The target is a DUF504 domain-containing protein.

Target sequence: METKFELIEKELIENLYFPTEQVLEELKDRTQLKAELERAQVLGNVEHAKIKIYFEDAVSKKVVDTTVWGVTDQEIILKKGVTIPIHRIYKIV

Starting nanobody, numbered sequentially along the chain: QVQLVESGGGLVQAGGSLRLSCTASGRTFGIKYLAWFRQAPGKEREFLATVKWSDGKAYYMDSVKGRFTISRDKGKNTVYLQMDSLKPEDTAVYYCTALLRGGNYFGYWGQGTQVTVSS

Backbone model:
């Protein structure tokens, strides 16, 4: 049963707790996500474009609509300096 | 709690270089990332670069890649921003900031250091 992703404001992300488990089980999907995140960083840096980031904290599936500023090996850095661990991200649009 | 103090700002001609420093004190054992942001007049703060404290690996915003280099010295609890090929558009207050382990937010900020690039 697909649960809906709840919209969250980026300022509230700092209050979330993220489990250690990866939400994408397949390496192929994780590799594709990483490439998409790196492209999103370019769009955010050059065009200031917002994207939707679908993720899951300890409580529920959530979506945030914001700009990706940076991508490290473990985190994405979003506008306002909030971060989401990559292992908790399902997709971006 | 972490305290951050920036230094090294100043006036420089276009094409020149500056090196900024930021020394961390307090509960520094919890630092996961140190980063540099800047804020130009009338604009929001923007991310420039971050370094992972444990291994020194650096990550950059595309607009500064190739011109700016972030690095760290764990023994001195210090992060650096080497800025080369400076342009008038780089004029801003530069802030050092920290993200701690377990956090989802850069929550500790220095007072900032002014960099002014003249043509």
């Amino acid at each position: 049963m697909e649960t809906k992703f709840e919209l969250i404001e980026k300022e509230l992300i700092e209050n979330l707790y993220f489990p250690t488990e990866q939400v994408l089980e397949e390496l192929k999907d994780r590799t594709q996500l990483k490439a998409e995140l790196e492209r999103a960083q370019v769009l955010g840096n050059v065009e200031h474009a917002k994207i939707k980031i679908y993720f899951e904290d300890a409580v529920s599936k959530k979506v945030v609509d914001t700009t990706v500023w940076g991508v490290t090996d473990q985190e994405i850095i979003l506008k306002k300096g909030v971060t989401i661990p990559i292992h908790r991200i399902y997709k971006i649009v | 709690q972490v305290q951050l103090v920036e230094s090294g700002g100043g006036l420089v001609q276009a094409g020149g270089s500056l090196r900024l420093s930021c020394t961390a004190s307090g509960r520094t054992f919890g630092i996961k990332y140190l980063a540099w942001f800047r804020q130009a007049p009338g604009k929001e703060r923007e991310f420039l670069a971050t370094v992972k404290w444990s291994d020194g690996k650096a990550y950059y915003m595309d607009s500064v890649k190739g011109r700016f280099t972030i690095s760290r010295d764990k023994g001195k609890n210090t992060v650096y921003l080497q800025m080369d090929s400076l342009k008038p558009e780089d004029t801003a207050v530069y802030y050092c900031t920290a993200l701690l382990r377990g956090g989802n937010y850069f929550g500790y900020w220095g007072q900032g250091t002014q960099v002014t690039v003249s043509s």

Every structure and binding outcome here comes from computational prediction, and none has been measured in an experiment.

## Design 1: Y59P and L99I

We begin with Y59P in the nanobody's CDR2 and L99I in CDR3. Y59 rests against the target's T72 and hydrogen-bonds to its D73, while L99 lies against the target's T83.

The pair is predicted to impair binding severely. No reliable docked structure emerges, so there are no new contacts to inspect. Proline removes the aromatic ring and constrains the backbone, a plausible cause, although we cannot clear isoleucine. The starting nanobody remains the parent sequence.

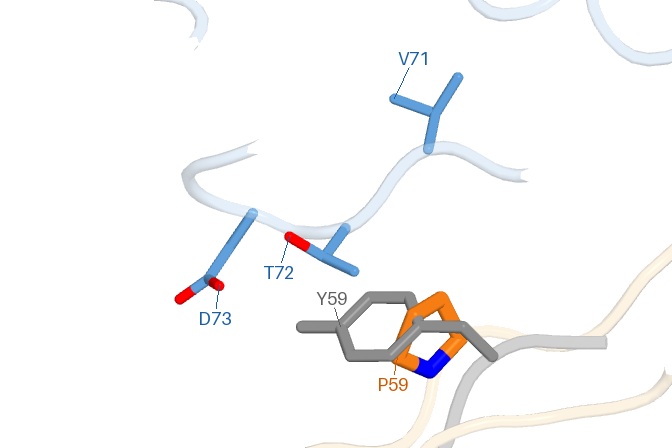
Y59P beside the target's V71, T72 and D73, with the old side chain gray, the new one orange and target residues blue. In every panel, a dashed line is a polar contact in that particular model; the text goes by what most predictions agree on, which may be fewer bonds.

## Design 2: K32L and K52P

Next come K32L in CDR1 and K52P in CDR2. K32 forms a hydrogen bond with the target's Q74 and a salt bridge with its E75, and K52 pairs with the target's D73.

We get what is expected to be a weaker binder. L32 merely leans on E75, and P52 makes no lasting contact. Stripping positive charge from opposite an acidic patch probably explains the loss, and we keep neither change.

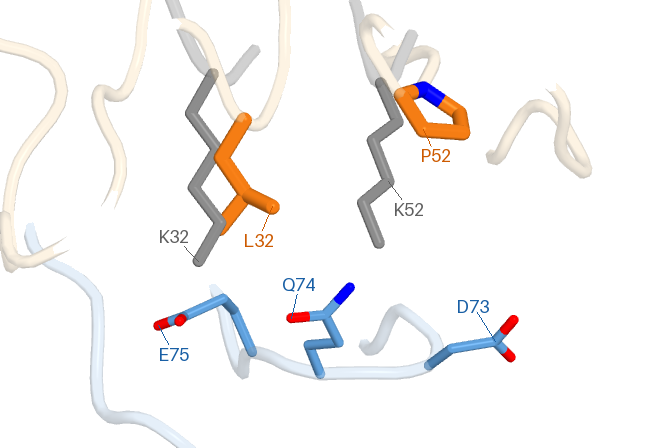
K32L and K52P with the target's D73, Q74 and E75.

## Design 3: G103S and Y105R

G103S and Y105R both fall in CDR3. G103 only grazes the target's T83, and Y105 lies against the target's E14 and V82.

Together they are predicted to improve binding. R105 keeps the tyrosine's contacts and adds a salt bridge to E14, while S103 still just brushes T83. Arginine's long chain can pack while its tip pairs with the acid, the likelier source of the gain. Both changes enter the parent sequence.

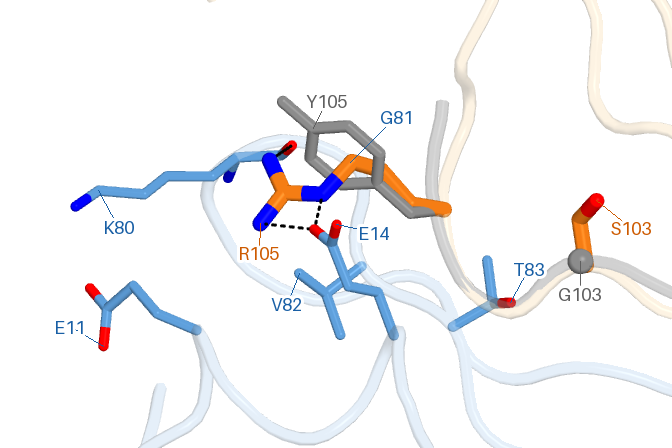
Y105R and G103S near the target's E14, V82 and T83.

## Design 4: G30S and R105P

Now we try G30S in CDR1 with R105P. G30 has no consistent contact with the target, and R105 holds the salt bridge to the target's E14.

This design is expected to be a weaker binder than its parent. S30 stays out of contact, and P105 still touches E14 and V82 but cannot pair charges. The nanobody's N104 also loses its hydrogen bond to the target's L16 backbone, though it gains bonding to T83. Losing the charge and stiffening the loop may both matter. We discard the pair.

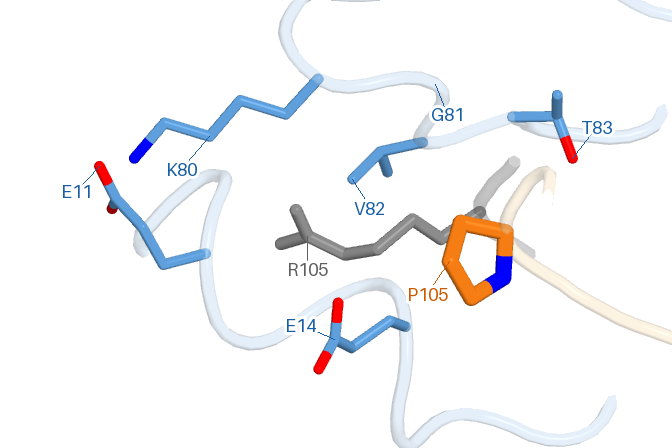
R105P near the target's E14, G81 and V82.

## Design 5: Y33K and T50Y

Here the changes are Y33K in CDR1 and T50Y in CDR2. Y33 hydrogen-bonds to the target's T72 and D73 and rests on T72 and E75, while T50 touches the target's I77.

The combination is predicted to improve binding, and the nanobody shifts on the target. K33 takes over the bonds to Q74 and E75 from its neighbor K32. Y50 now covers T72 and hydrogen-bonds to D73, much as Y33 did. In the framework, G42 and K43 reach the target's H48 and N45, respectively. The two changes seem to cooperate, and both join the parent sequence.

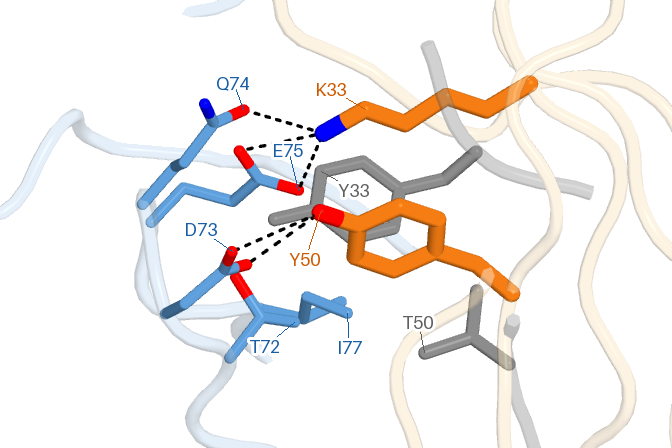
Y33K and T50Y with the target's T72, D73, Q74, E75 and I77.

## Design 6: K52S and F106M

We turn to K52S and, in CDR3, F106M. K52 now only skims the target's Q74. F106 sits against the target's I77, G81 and T83, with a backbone hydrogen bond to G81.

A weaker binder is expected. S52 has no stable contact, and M106 keeps I77 and G81 but lets go of T83. A flexible methionine may cover this surface less well than a flat ring, though the lost lysine could contribute. The parent sequence stands.

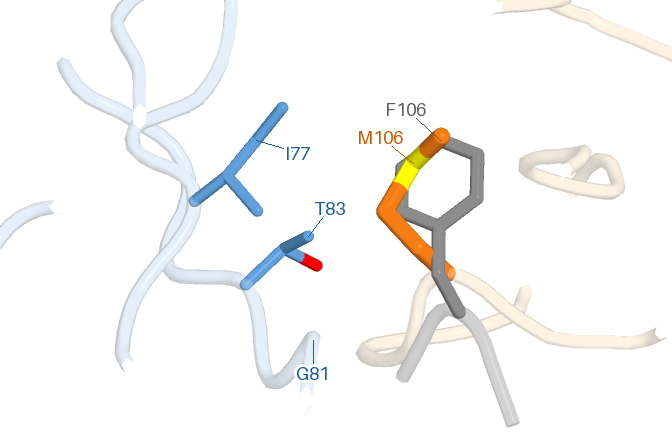
F106M against the target's I77, G81 and T83.

## Design 7: Y59F and S103L

Consider Y59F with S103L. In the current parent, Y59 lies against the target's T72 and D73, and S103 hydrogen-bonds to the target's E14.

Predicted binding is essentially unchanged. F59 makes the same contacts as tyrosine, and L103 rests against E14 without a hydrogen bond. Apparently neither hydroxyl is essential, but with no gain we keep the parent.

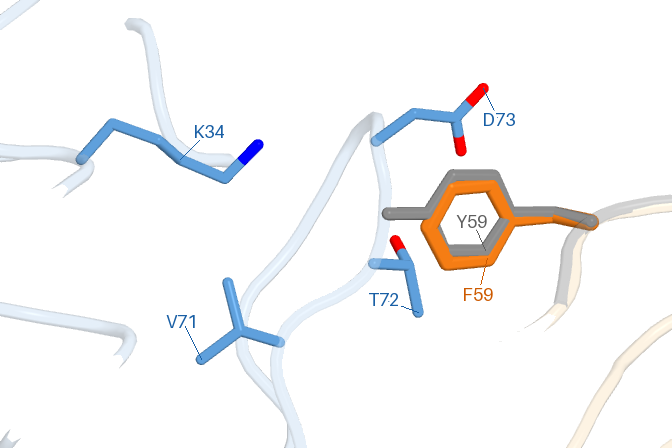
Y59F beside the target's V71, T72 and D73.

## Design 8: K52I and F106I

This design carries K52I and F106I. Again, K52 is at the fringe of the target's Q74, and F106 spans its I77, G81 and T83.

The changes are predicted to impair binding sharply. I52 scarcely reaches D73, and I106, like methionine, loses T83. The nanobody's K32 and K33 pick up salt bridges, but framework contacts with the target's G44, N45 and H48 fall away. A branched side chain may be a poor substitute for the ring, though position 52 changes too. Neither is retained.

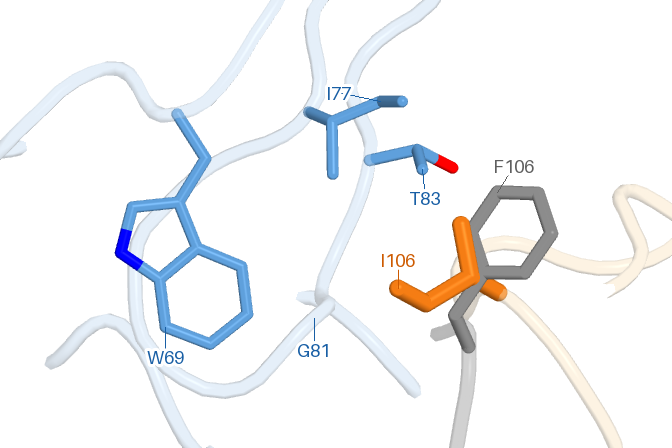
F106I with the target's W69, I77, G81 and T83.

## Design 9: K33Y and S103G

K33Y and S103G restore two starting residues. K33 currently engages the target's Q74 and E75, and S103 bonds to its E14.

The result is expected to be a weaker binder. Y33 returns to T72, D73 and E75, the nanobody's K32 resumes its old bonds, and G103 loses E14. The framework contacts through G42 and K43 disappear. Since design 7 tolerates losing the serine's hydrogen bond, position 33 is the stronger suspect. We stay with the parent.

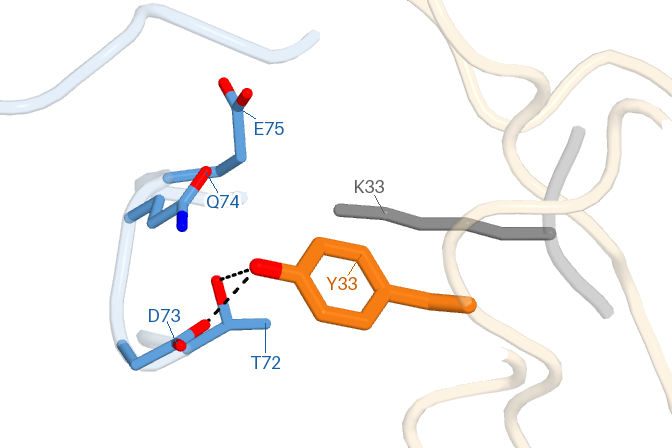
K33Y with the target's T72, D73, Q74 and E75.

## Design 10: K32Y and L99R

Now take K32Y and L99R. In this parent, neither K32 nor L99 maintains a contact with the target.

These changes are predicted to improve binding. R99 forms a salt bridge with the target's E75, joining the nanobody's K33 there, while Y32 makes only glancing contact with the target's Q74. Putting a positive charge within reach of the acid is the likely benefit, although the changes are not tested apart. Both are carried into the parent sequence.

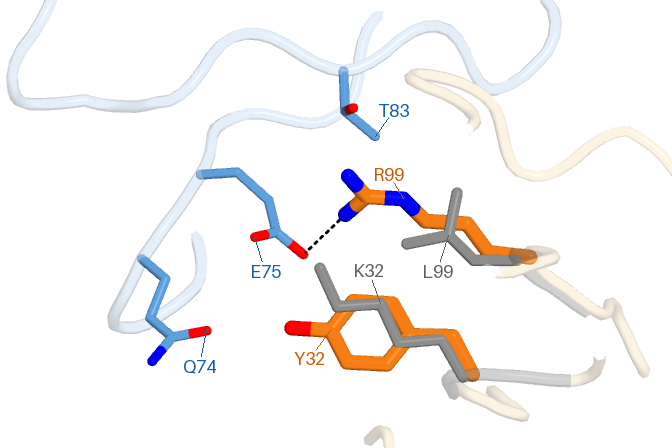
L99R and K32Y near the target's Q74, E75 and T83.

## Design 11: Y59K and F106M

Y59K and F106M each replace an aromatic residue. Y59 covers the target's T72 and D73, and F106 covers its I77, G81 and T83.

We arrive at what is expected to be a far weaker binder. K59 hardly meets D73, M106 holds only G81, and the nanobody's K33 loses its salt bridge to the target's E75. Positive charge near the acidic patch is apparently not enough when packing is lost. We drop both changes.

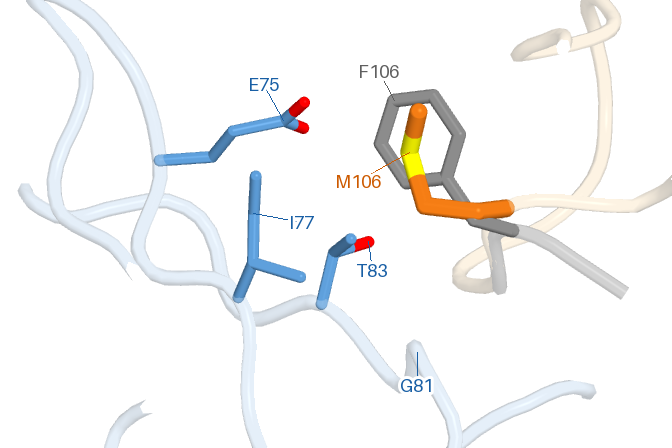
F106M with the target's E75, I77, G81 and T83.

## Design 12: K33T and K52T

Next are K33T and K52T. K33 bonds to the target's Q74 and E75, while K52 has just a marginal contact with Q74.

The substitutions are predicted to impair binding. Neither threonine keeps a contact with the target. Threonine is short and uncharged, so the missing salt bridge from position 33 is the simplest explanation. The parent keeps its lysines.

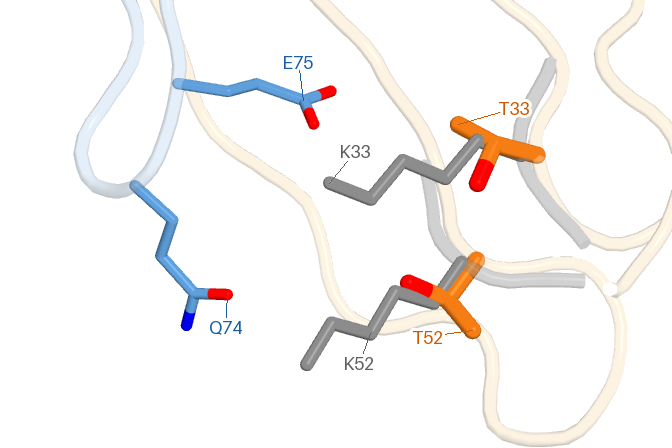
K33T and K52T near the target's Q74 and E75.

## Design 13: K33Y and R99L

With K33Y and R99L, we alter the residues that form salt bridges to the target's E75. K33 also hydrogen-bonds to the target's Q74.

This one is expected to be a much weaker binder. Y33 moves to T72 and D73, and L99 to T83, so both bridges to E75 are gone. The nanobody's K52 regains its bridge to D73, but G42 and K43 again lose their hold. Leaving E75 without its positive partners seems costly, and the parent sequence is unchanged.

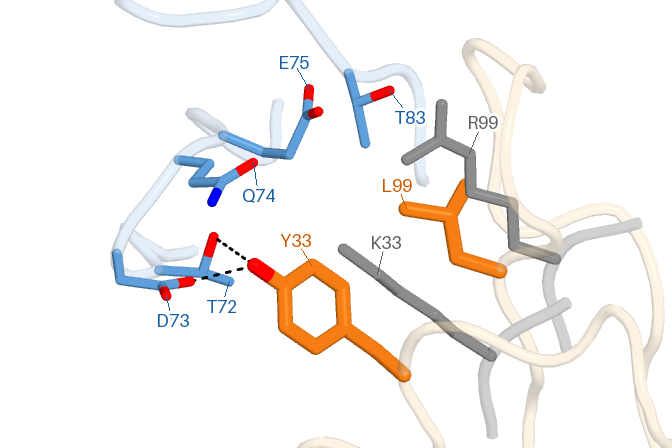
K33Y and R99L with the target's T72, D73, Q74, E75 and T83.

## Design 14: S103N and F106Y

Back in CDR3, we make S103N and F106Y. S103 hydrogen-bonds to the target's E14, and F106 lies across its I77, G81 and T83.

Binding is predicted to stay about the same. N103 preserves the bond to E14. Y106 packs less against G81 but keeps the backbone bond there and, unlike methionine or isoleucine, touches both I77 and T83. That suggests the aromatic ring is what counts. We continue with the existing parent.

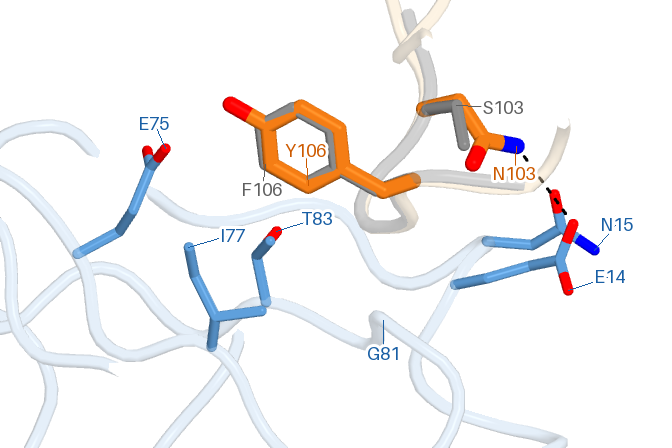
F106Y and S103N with the target's E14, I77, G81 and T83.

## Design 15: S103H and R105D

S103H and R105D both face the target's E14. S103 hydrogen-bonds to it, and R105 forms a salt bridge with it while touching the target's G81 and V82.

The prediction is that they impair binding. H103 makes no persistent contact, and D105 puts a negative charge next to E14. The nanobody's N104 also loses a backbone bond to E14. Repulsion is the probable cause, given that position 103 accepts leucine and asparagine. Neither change is kept.

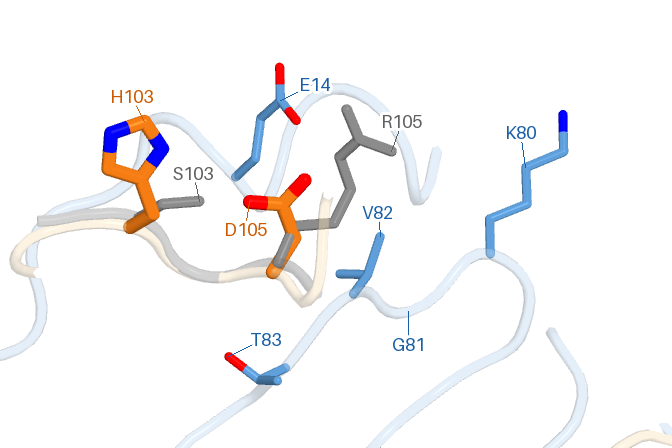
R105D and S103H near the target's E14, G81 and V82.

## Design 16: Y50P and N104G

Now we pair Y50P with N104G. Y50 contacts the target's T72 and D73. N104, in CDR3, hydrogen-bonds to the backbone of the target's I13, E14 and L16, nestles against E14 and F18, and bonds to T83 through its own backbone.

The pair is predicted to impair binding drastically, and no trustworthy complex is obtained. Proline may distort the strand at position 50, and glycine removes a well-connected side chain, but this design cannot separate those effects. We set it aside.

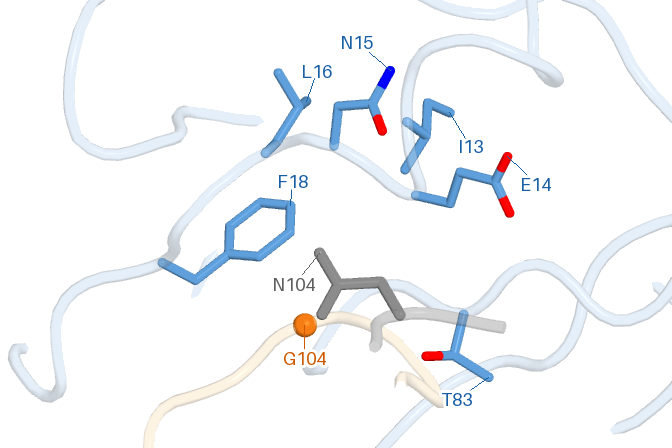
N104G with the target's I13, E14, L16, F18 and T83.

## Design 17: Y59F and N104G

Here N104G comes with Y59F. Y59 rests on the target's T72 and D73, and N104 ties into the target's backbone from I13 to L16, also contacting F18 and T83.

A far weaker binder is expected, so the parent stands. F59 keeps its contacts, whereas G104 retains only backbone bonding to T83. The nanobody's S103 and K33 also lose hydrogen bonds. Because Y59F is tolerated in design 7, the evidence points to N104, whose amide can both donate and accept hydrogen bonds along the target's backbone.

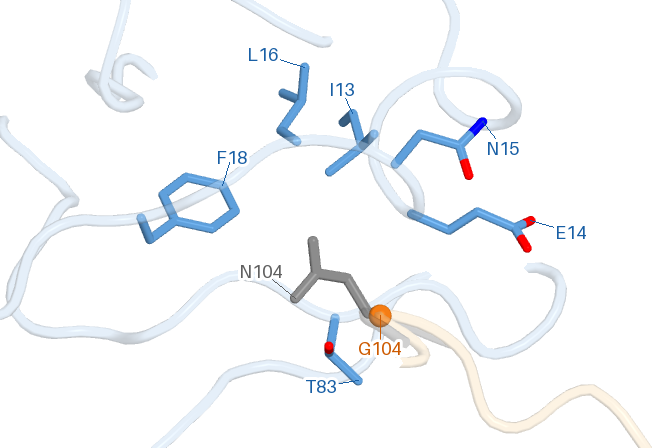
N104G beside the target's I13, E14, N15, L16, F18 and T83.

## The resulting nanobody

The best overall is design 10, carrying K32Y, Y33K, T50Y, L99R, G103S and Y105R. It is expected to be a far stronger binder than the starting nanobody, and its interface is modelled with confidence.

Final sequence: QVQLVESGGGLVQAGGSLRLSCTASGRTFGIYKLAWFRQAPGKEREFLAYVKWSDGKAYYMDSVKGRFTISRDKGKNTVYLQMDSLKPEDTAVYYCTARLRGSNRFGYWGQGTQVTVSS

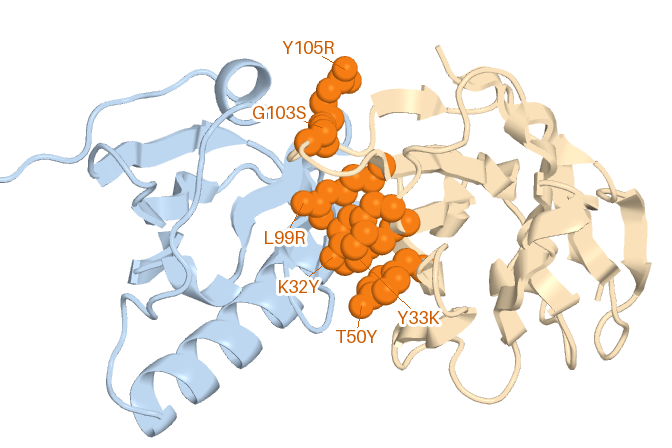
The whole final complex, with the target pale blue, the nanobody pale orange and side chains that differ from the start as orange spheres.

## What this target wants

The predictions favor long, positive side chains that reach the target's acids: the nanobody's K33 and R99 at E75, and R105 at E14. They favor asparagine at nanobody position 104, bonding to the target's backbone around I13 to L16.

They also favor aromatic rings, with the nanobody's Y50 and Y59 over the target's T72 and D73, and F106 across its I77, G81 and T83. Phenylalanine at 59 and tyrosine at 106 appear acceptable, and position 103 allows some variety. The framework completes the modelled interface, with F37, R45, F47 and W109 around the target's W69, and E44 paired with the target's K79, though none of these is varied.

The predictions argue against an acid facing the target's E14, glycine at nanobody position 104, and nonaromatic residues at 59 or 106. Every design that introduces proline or replaces the nanobody's K52 also has weaker predicted binding, but each carries a second change, so those warnings are less certain.